How can a small protein cover a greasy patch and also suit the charged side chains around it? That is the problem posed by this site on a type II toxin-antitoxin system death-on-curing family toxin from Fodinicurvata.

The target sequence: MSVNSYVWPHPQAVVDRLARFMEDHDEKLVVTSPDDLSAGFERARTYADYDPQATAALLSALVFEGIVTRHALLDGNKRLAWLAAMTFLVMNGIYLDAPEEDAYEAGMSVIRHETTVADLASFIERYSRPLVE

The starting design, a 71-residue minibinder with three helices: VNLRRLRSAKGFANADADDGGEPSAAYRRSFRRGSAEMILEYPIDELPDPELRERYRRVLARLRELLAAER

The two are predicted to dock like this:
Amino acid sequence: MSVNSYVWPHPQAVVDRLARFMEDHDEKLVVTSPDDLSAGFERARTYADYDPQATAALLSALVFEGIVTRHALLDGNKRLAWLAAMTFLVMNGIYLDAPEEDAYEAGMSVIRHETTVADLASFIERYSRPLVE
Amino acid sequence: VNLRRLRSAKGFANADADDGGEPSAAYRRSFRRGSAEMILEYPIDELPDPELRERYRRVLARLRELLAAER
Repeated sequence: MSVNSYVWPHPQAVVDRLARFMEDHDEKLVVTSPDDLSAGFERARTYADYDPQATAALLSALVFEGIVTRHALLDGNKRLAWLAAMTFLVMNGIYLDAPEEDAYEAGMSVIRHETTVADLASFIERYSRPLVE
Repeated sequence: VNLRRLRSAKGFANADADDGGEPSAAYRRSFRRGSAEMILEYPIDELPDPELRERYRRVLARLRELLAAER
């Protein structure tokens, strides 16, 4: 058995959580491309199969980029991508303890092509703290 | 400390901050904590592996403690 298996979030569970809170603001979460939604979540898992040395921080950043670039929702793609990336970290025992606006900028700068997924991975690693010792 | 009303999760979910709108200050200041509050709602009872359910229950309990302490 692999000692370093990661736990991967179930896509629908993440989507359902975001959708519930968006409804509080009278906004409906609409999936326009179910195949792109699945592909967005699968990008990081596929990478982990290829590179067993990938860190949780890198895989989390790939979750974010994979979902945001696939644009599978009518609206809410950025929120979904971030929620999925943070869900992956927490499911693997990691908490991102970063300043709020720095976390916001780290995510948004990737979307704006001002930084890379590797830069986001470095940010995540810098501010990651274990939930369980 | 109880995270009553999940205020940061509501700020993170604010529609004004996504896909074309100006990001609100509430959204920017809720990005990390708000997503963490939503994760506390993850449906651990739907996970098929009993050992995985128990591990995740411990992880979420620890996350709840950390968020309560961050005031």

Every structure here is computed, and every outcome comes from assessing the modelled interface, with nothing measured. Each candidate is built on the best design so far, called the baseline.

How does E41N affect binding, given that this helix 2 glutamate only grazes target R17 and R20? The candidate is predicted to bind more weakly than the baseline and is dropped. N41 makes a backbone hydrogen bond to target R17, but helix 1 loses contacts with target F21 and R79. Removing a negative charge beside arginines may be the cost.

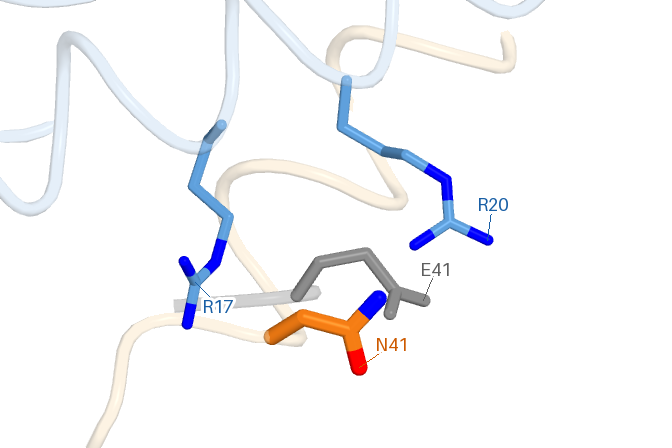
E41N beside target R17 and R20, with the old side chain gray, the new one orange and target residues blue. Dashes in these pictures mark polar contacts in a single prediction; the text follows the consensus of the predictions, so the two can differ.

Is Y56F, at a helix 3 tyrosine resting against target M91, a gain, a loss or neutral? A predicted gain, and it becomes the baseline. The binder shifts, and F56 meets target V90 as well as M91. A ring without a hydroxyl probably suits these nonpolar neighbours better.

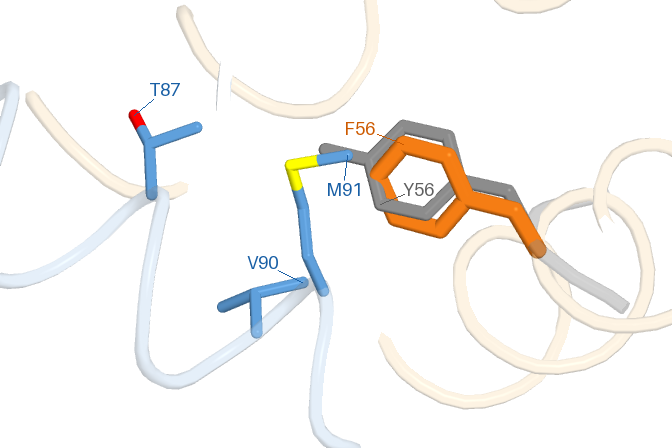
Y56F with target T87, V90 and M91.

Does Y42F improve recognition? This loop tyrosine touches target P9, A13, T87 and M91 and hydrogen-bonds to the backbone of H10. Predicted recognition worsens, so the baseline stands. In a shifted pose, F42 meets target A13, V14, R17 and T87, apparently too little in this setting to repay the lost hydrogen bond and M91 contact.

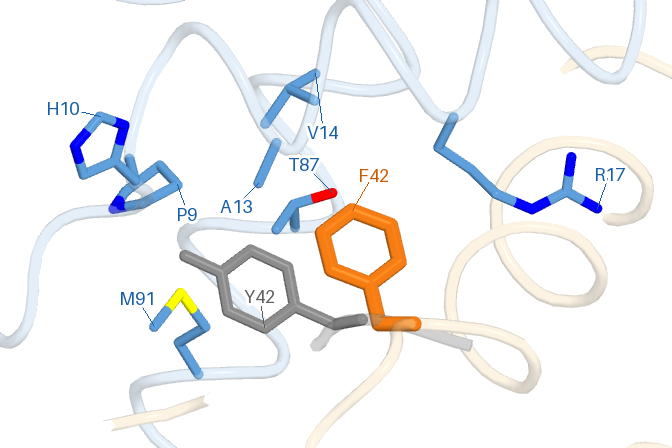
Y42F among target H10, A13, V14, R17, T87 and M91.

How does a candidate with S8G, R28Q, R32L and S35G bind? S8 has no lasting partner, R28 touches target Y104, and S35 touches target M86. R32 forms a salt bridge with target E100 and hydrogen bonds to Y95 and the A98 backbone. Modelled binding is weaker, and the set is discarded. L32 lies against target M86 and A103 but cannot make arginine's polar side-chain bonds, while Q28 and G35 hardly reach the target. Glycines may also loosen the helices, so the blame cannot be assigned.

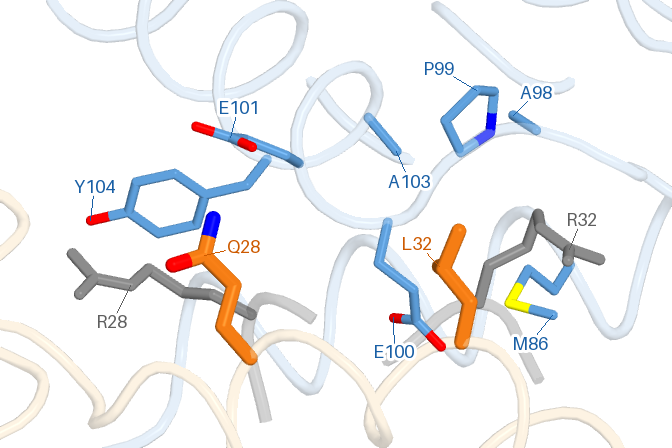
R32L and R28Q near target M86, E100, E101, A103 and Y104.

Do R32H and E41D amount to a gain or a loss? R32 holds the polar network just described, and E41 now forms salt bridges with target R17 and R20. The computed result is a gain, and both are kept. H32 hydrogen-bonds to target W82 and the L96 backbone, while D41 only brushes target R17. The pose shifts, bringing binder Y27 against target Y104 and binder F31 against target M108. A compact polar ring may fit well here, though neither substitution is tested alone.

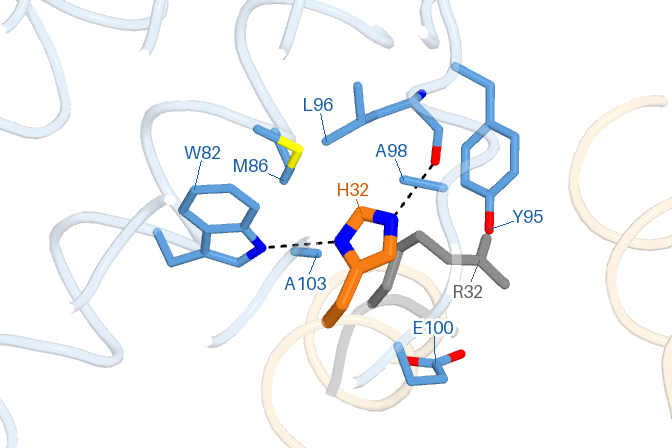
R32H with target W82, M86, Y95, L96 and E100.

Do A9L, Y42F, E46S and V59A improve recognition? A9 and E46 lack steady partners, Y42 retains its bond to target H10, and V59 touches target V90, L131 and V132. Yes, predicted recognition improves, and all four enter the baseline. F42 meets target A13, V14, R17 and T87, this time keeping M91. L9 stays free, S46 skims the surface, and A59 touches only target L131. Binder L47 also reaches target M91, and D41 pairs with target R17. Since Y42F alone fared worse earlier, its effect may depend on the surrounding residues.

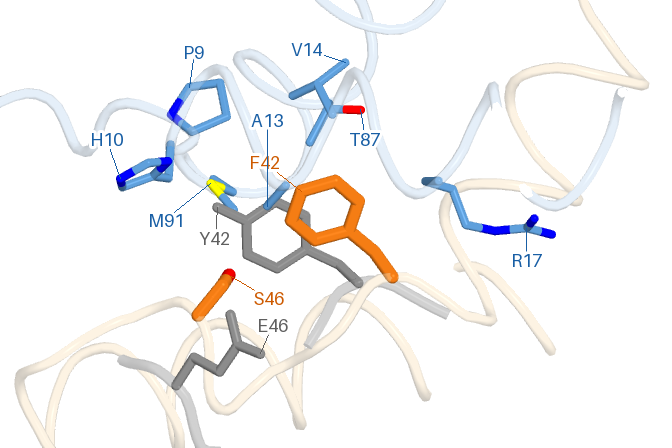
Y42F and E46S near target H10, A13, V14, R17 and M91.

What happens to binding with A13L and M38V? Binder A13 touches target H25 and makes a backbone hydrogen bond to R79, while M38 nestles among target R17, L18, F21 and L83. Binding is predicted to be far weaker, so neither is kept. L13 contacts target F21 and H25 without the R79 bond, and V38 no longer reaches target L18. Short, branched valine probably fills this hollow less well.

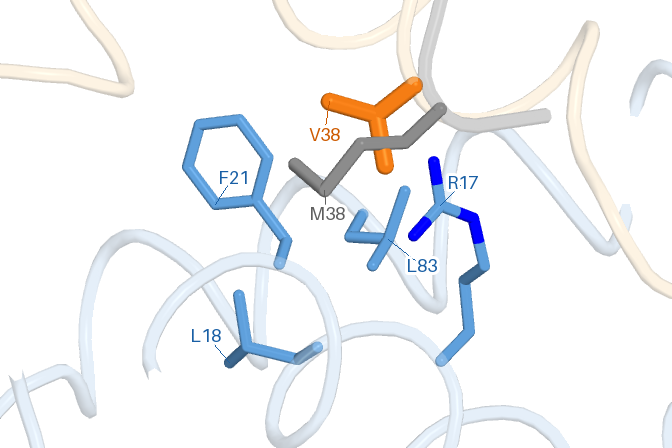
M38V among target R17, L18, F21 and L83.

Is the same M38V a gain, a loss or neutral when paired with P48D, at a loop proline with no steady target contact? A predicted loss, leaving the baseline unchanged. D48 finds no partner and V38 again misses target L18. In both valine candidates, binder F31, S35 and F42 also lose contacts, which points toward M38V without isolating it.

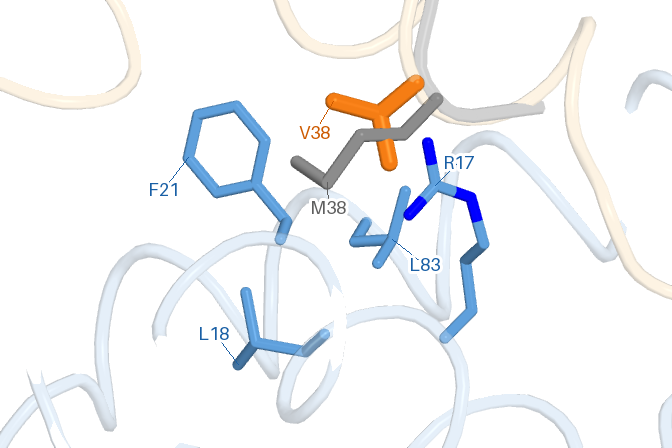
M38V in this pairing, with target R17, L18, F21 and L83.

Is the target better recognized with F12Y and S46E? F12 leans on target F21 and R79, and S46 grazes target A13 and M91. No, modelled recognition worsens greatly, and the pair is dropped. Y12 keeps target F21 but loses R79, E46 has no steady contact, and F42 leaves target M91. These modest changes do not readily explain so large a decline.

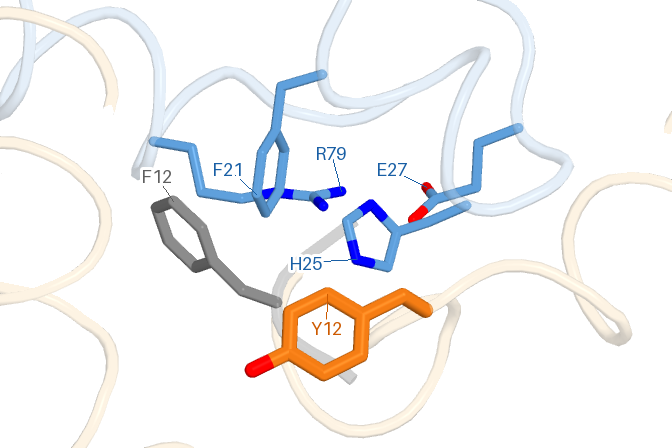
F12Y near target F21, H25, E27 and R79, with the old binder laid onto the new pose.

How does A59I compare with the baseline, whose alanine touches only target L131? It is expected to bind more weakly, so alanine stays. I59 adds target V90 and V132, but F42 loses target R17 and M91, and binder R29 loses its salt bridge to target E101. Extra bulk here may unsettle the fit elsewhere.

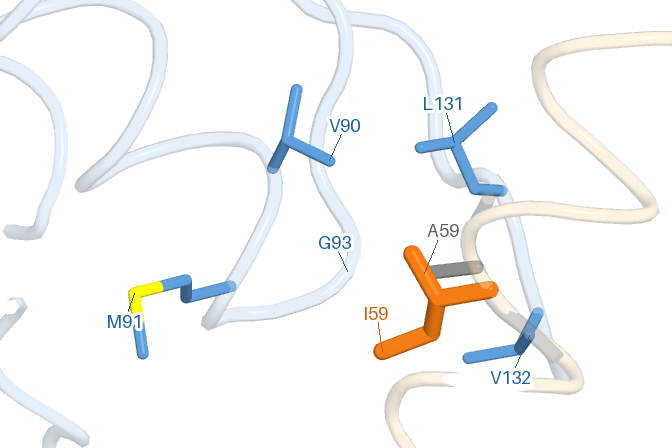
A59I with target V90, M91, L131 and V132.

Gain, loss or neutral for L9V, I39H, F56S and L66F? L9 is unengaged, I39 touches target L83, M86, T87 and V90, F56 covers target V90 and M91, and L66 meets target R129. A large predicted loss, and none is retained. H39 keeps only target T87 and V90, and S56 loses contact. Putting polar groups on the hydrophobic patch likely outweighs the new contacts of V9 with target F21 and F66 with target Y95.

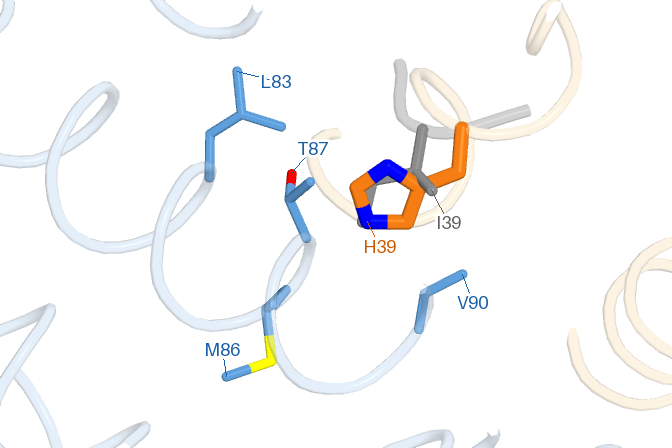
I39H against target L83, M86, T87 and V90.

Does R55Y, at a helix 3 arginine that just brushes target V7, confer better recognition? No, computed recognition worsens, and arginine remains. Y55 settles against target N92, G93 and V132, while F42 loses target R17 and M91. The added contacts seem to come at the expense of more useful ones.

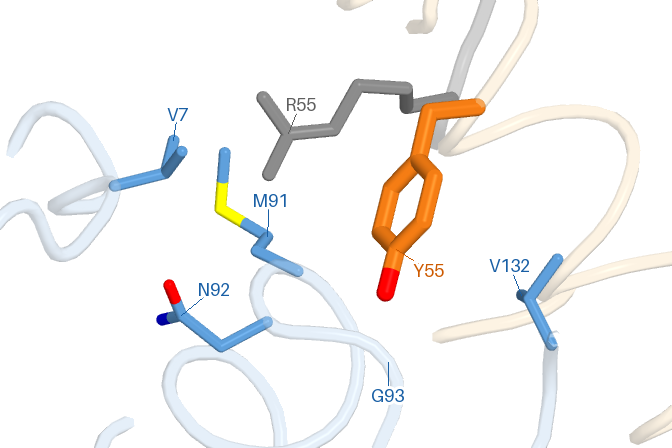
R55Y near target V7, N92, G93 and V132.

How does A13L bind on its own, replacing the binder alanine that contacts target H25 and R79? It is predicted to bind about as the baseline does, and is not adopted. L13 gives up those contacts and only grazes target E27. They appear dispensable, which adds to the suspicion that M38V drove the earlier paired loss.

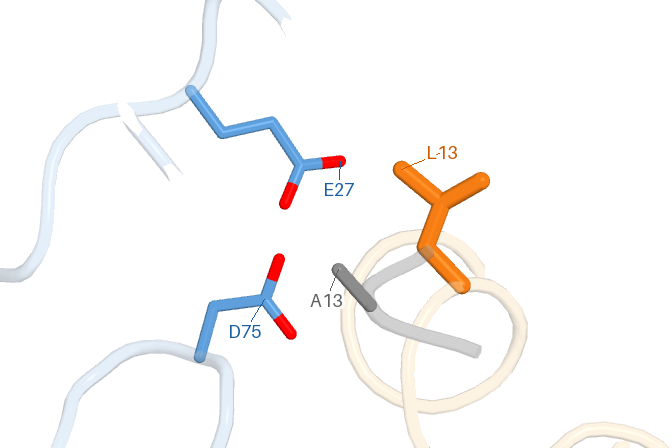
Binder A13L near target E27 and D75, with the old binder laid onto the new pose.

Are F12Y, A17R, S46F and L66I together a gain or a loss? F12 touches target F21 and R79, A17 is free, S46 skims target A13 and M91, and L66 meets target R129. A modelled loss, so the baseline holds. Y12 keeps its partners, binder R17 grazes target D75 and K78, F46 meets target H10 and A13, and I66 adds target Y95. The cost may lie in D41 losing its salt bridge and F42 losing target M91.

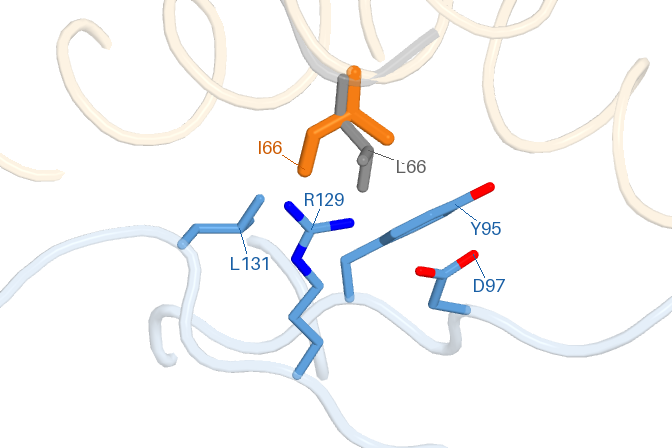
L66I with target Y95, D97, R129 and L131.

Does recognition improve with K10G and F31Y? K10 has no lasting contact, while F31 sits among target K78, R79, W82, Y104 and M108. No, it is predicted to worsen, and both are dropped. Y31 keeps most neighbours and hydrogen-bonds to the target K78 backbone, G10 grazes target H25, and D41 loses its salt bridge. Either a confined hydroxyl or a helix-loosening glycine could be responsible.

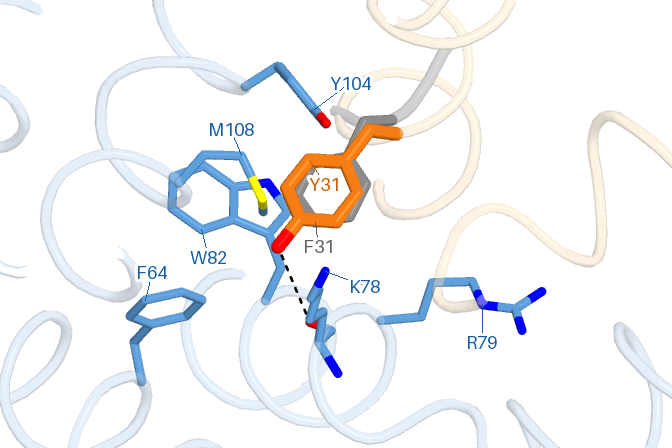
F31Y among target K78, R79, W82, Y104 and M108.

How do R33Q, D41N, A59K and R62S affect binding? R33 bonds through its backbone to target E100, D41 pairs with target R17, and A59 and R62 touch target L131. Predicted binding is far weaker, and the set is rejected. Q33 keeps its bond and S62 bonds to the target V132 backbone, but N41 scarcely reaches target R17. K59 pairs with target E133 and lies against M91, which binder F42 no longer touches. Lost charge at 41 and added bulk at 59 are plausible causes, echoing the earlier single substitutions.

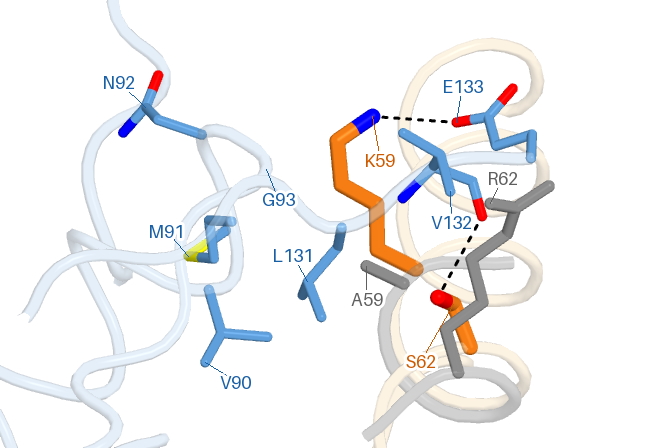
A59K and R62S near target M91, G93, L131, V132 and E133.

The best design overall carries A9L, R32H, E41D, Y42F, E46S, Y56F and V59A. It is predicted to bind far better than the starting design, with a confidently modelled interface.

Its sequence: VNLRRLRSLKGFANADADDGGEPSAAYRRSFHRGSAEMILDFPIDSLPDPELRERFRRALARLRELLAAER

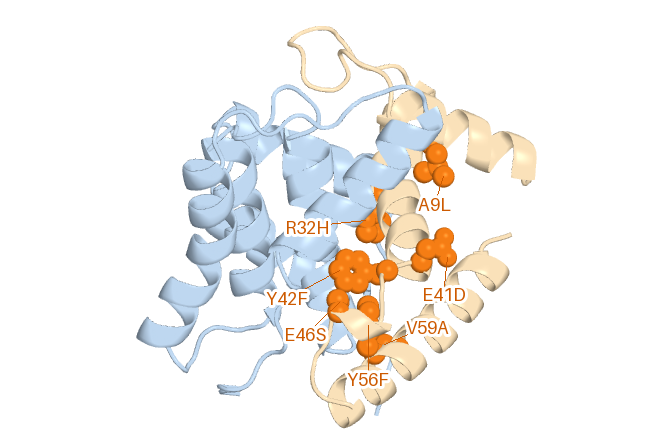
The whole final complex, with the target pale blue, the binder pale orange and side chains that differ from the start as orange spheres.

What does this target want from a binder? The predictions favor a nonpolar core: binder M38 reaching target L18 and F21, I39 on target L83, M86 and V90, and F56 on target V90 and M91. Aromatic rings flank it, with F31 beside target W82 and Y104, and F42 between target V14 and M91, although phenylalanine at 42 is favored only alongside other substitutions.

Around that core, the favored design has histidine at 32 bonding to target W82 and L96, an acid at 41 facing target R17, and a small residue at 59. The predictions argue against polar groups in the core, shortening M38 to valine, or neutralizing position 41. They also disfavor bulk at 55 or 59 that gains local contacts while F42 loses its hold on target M91.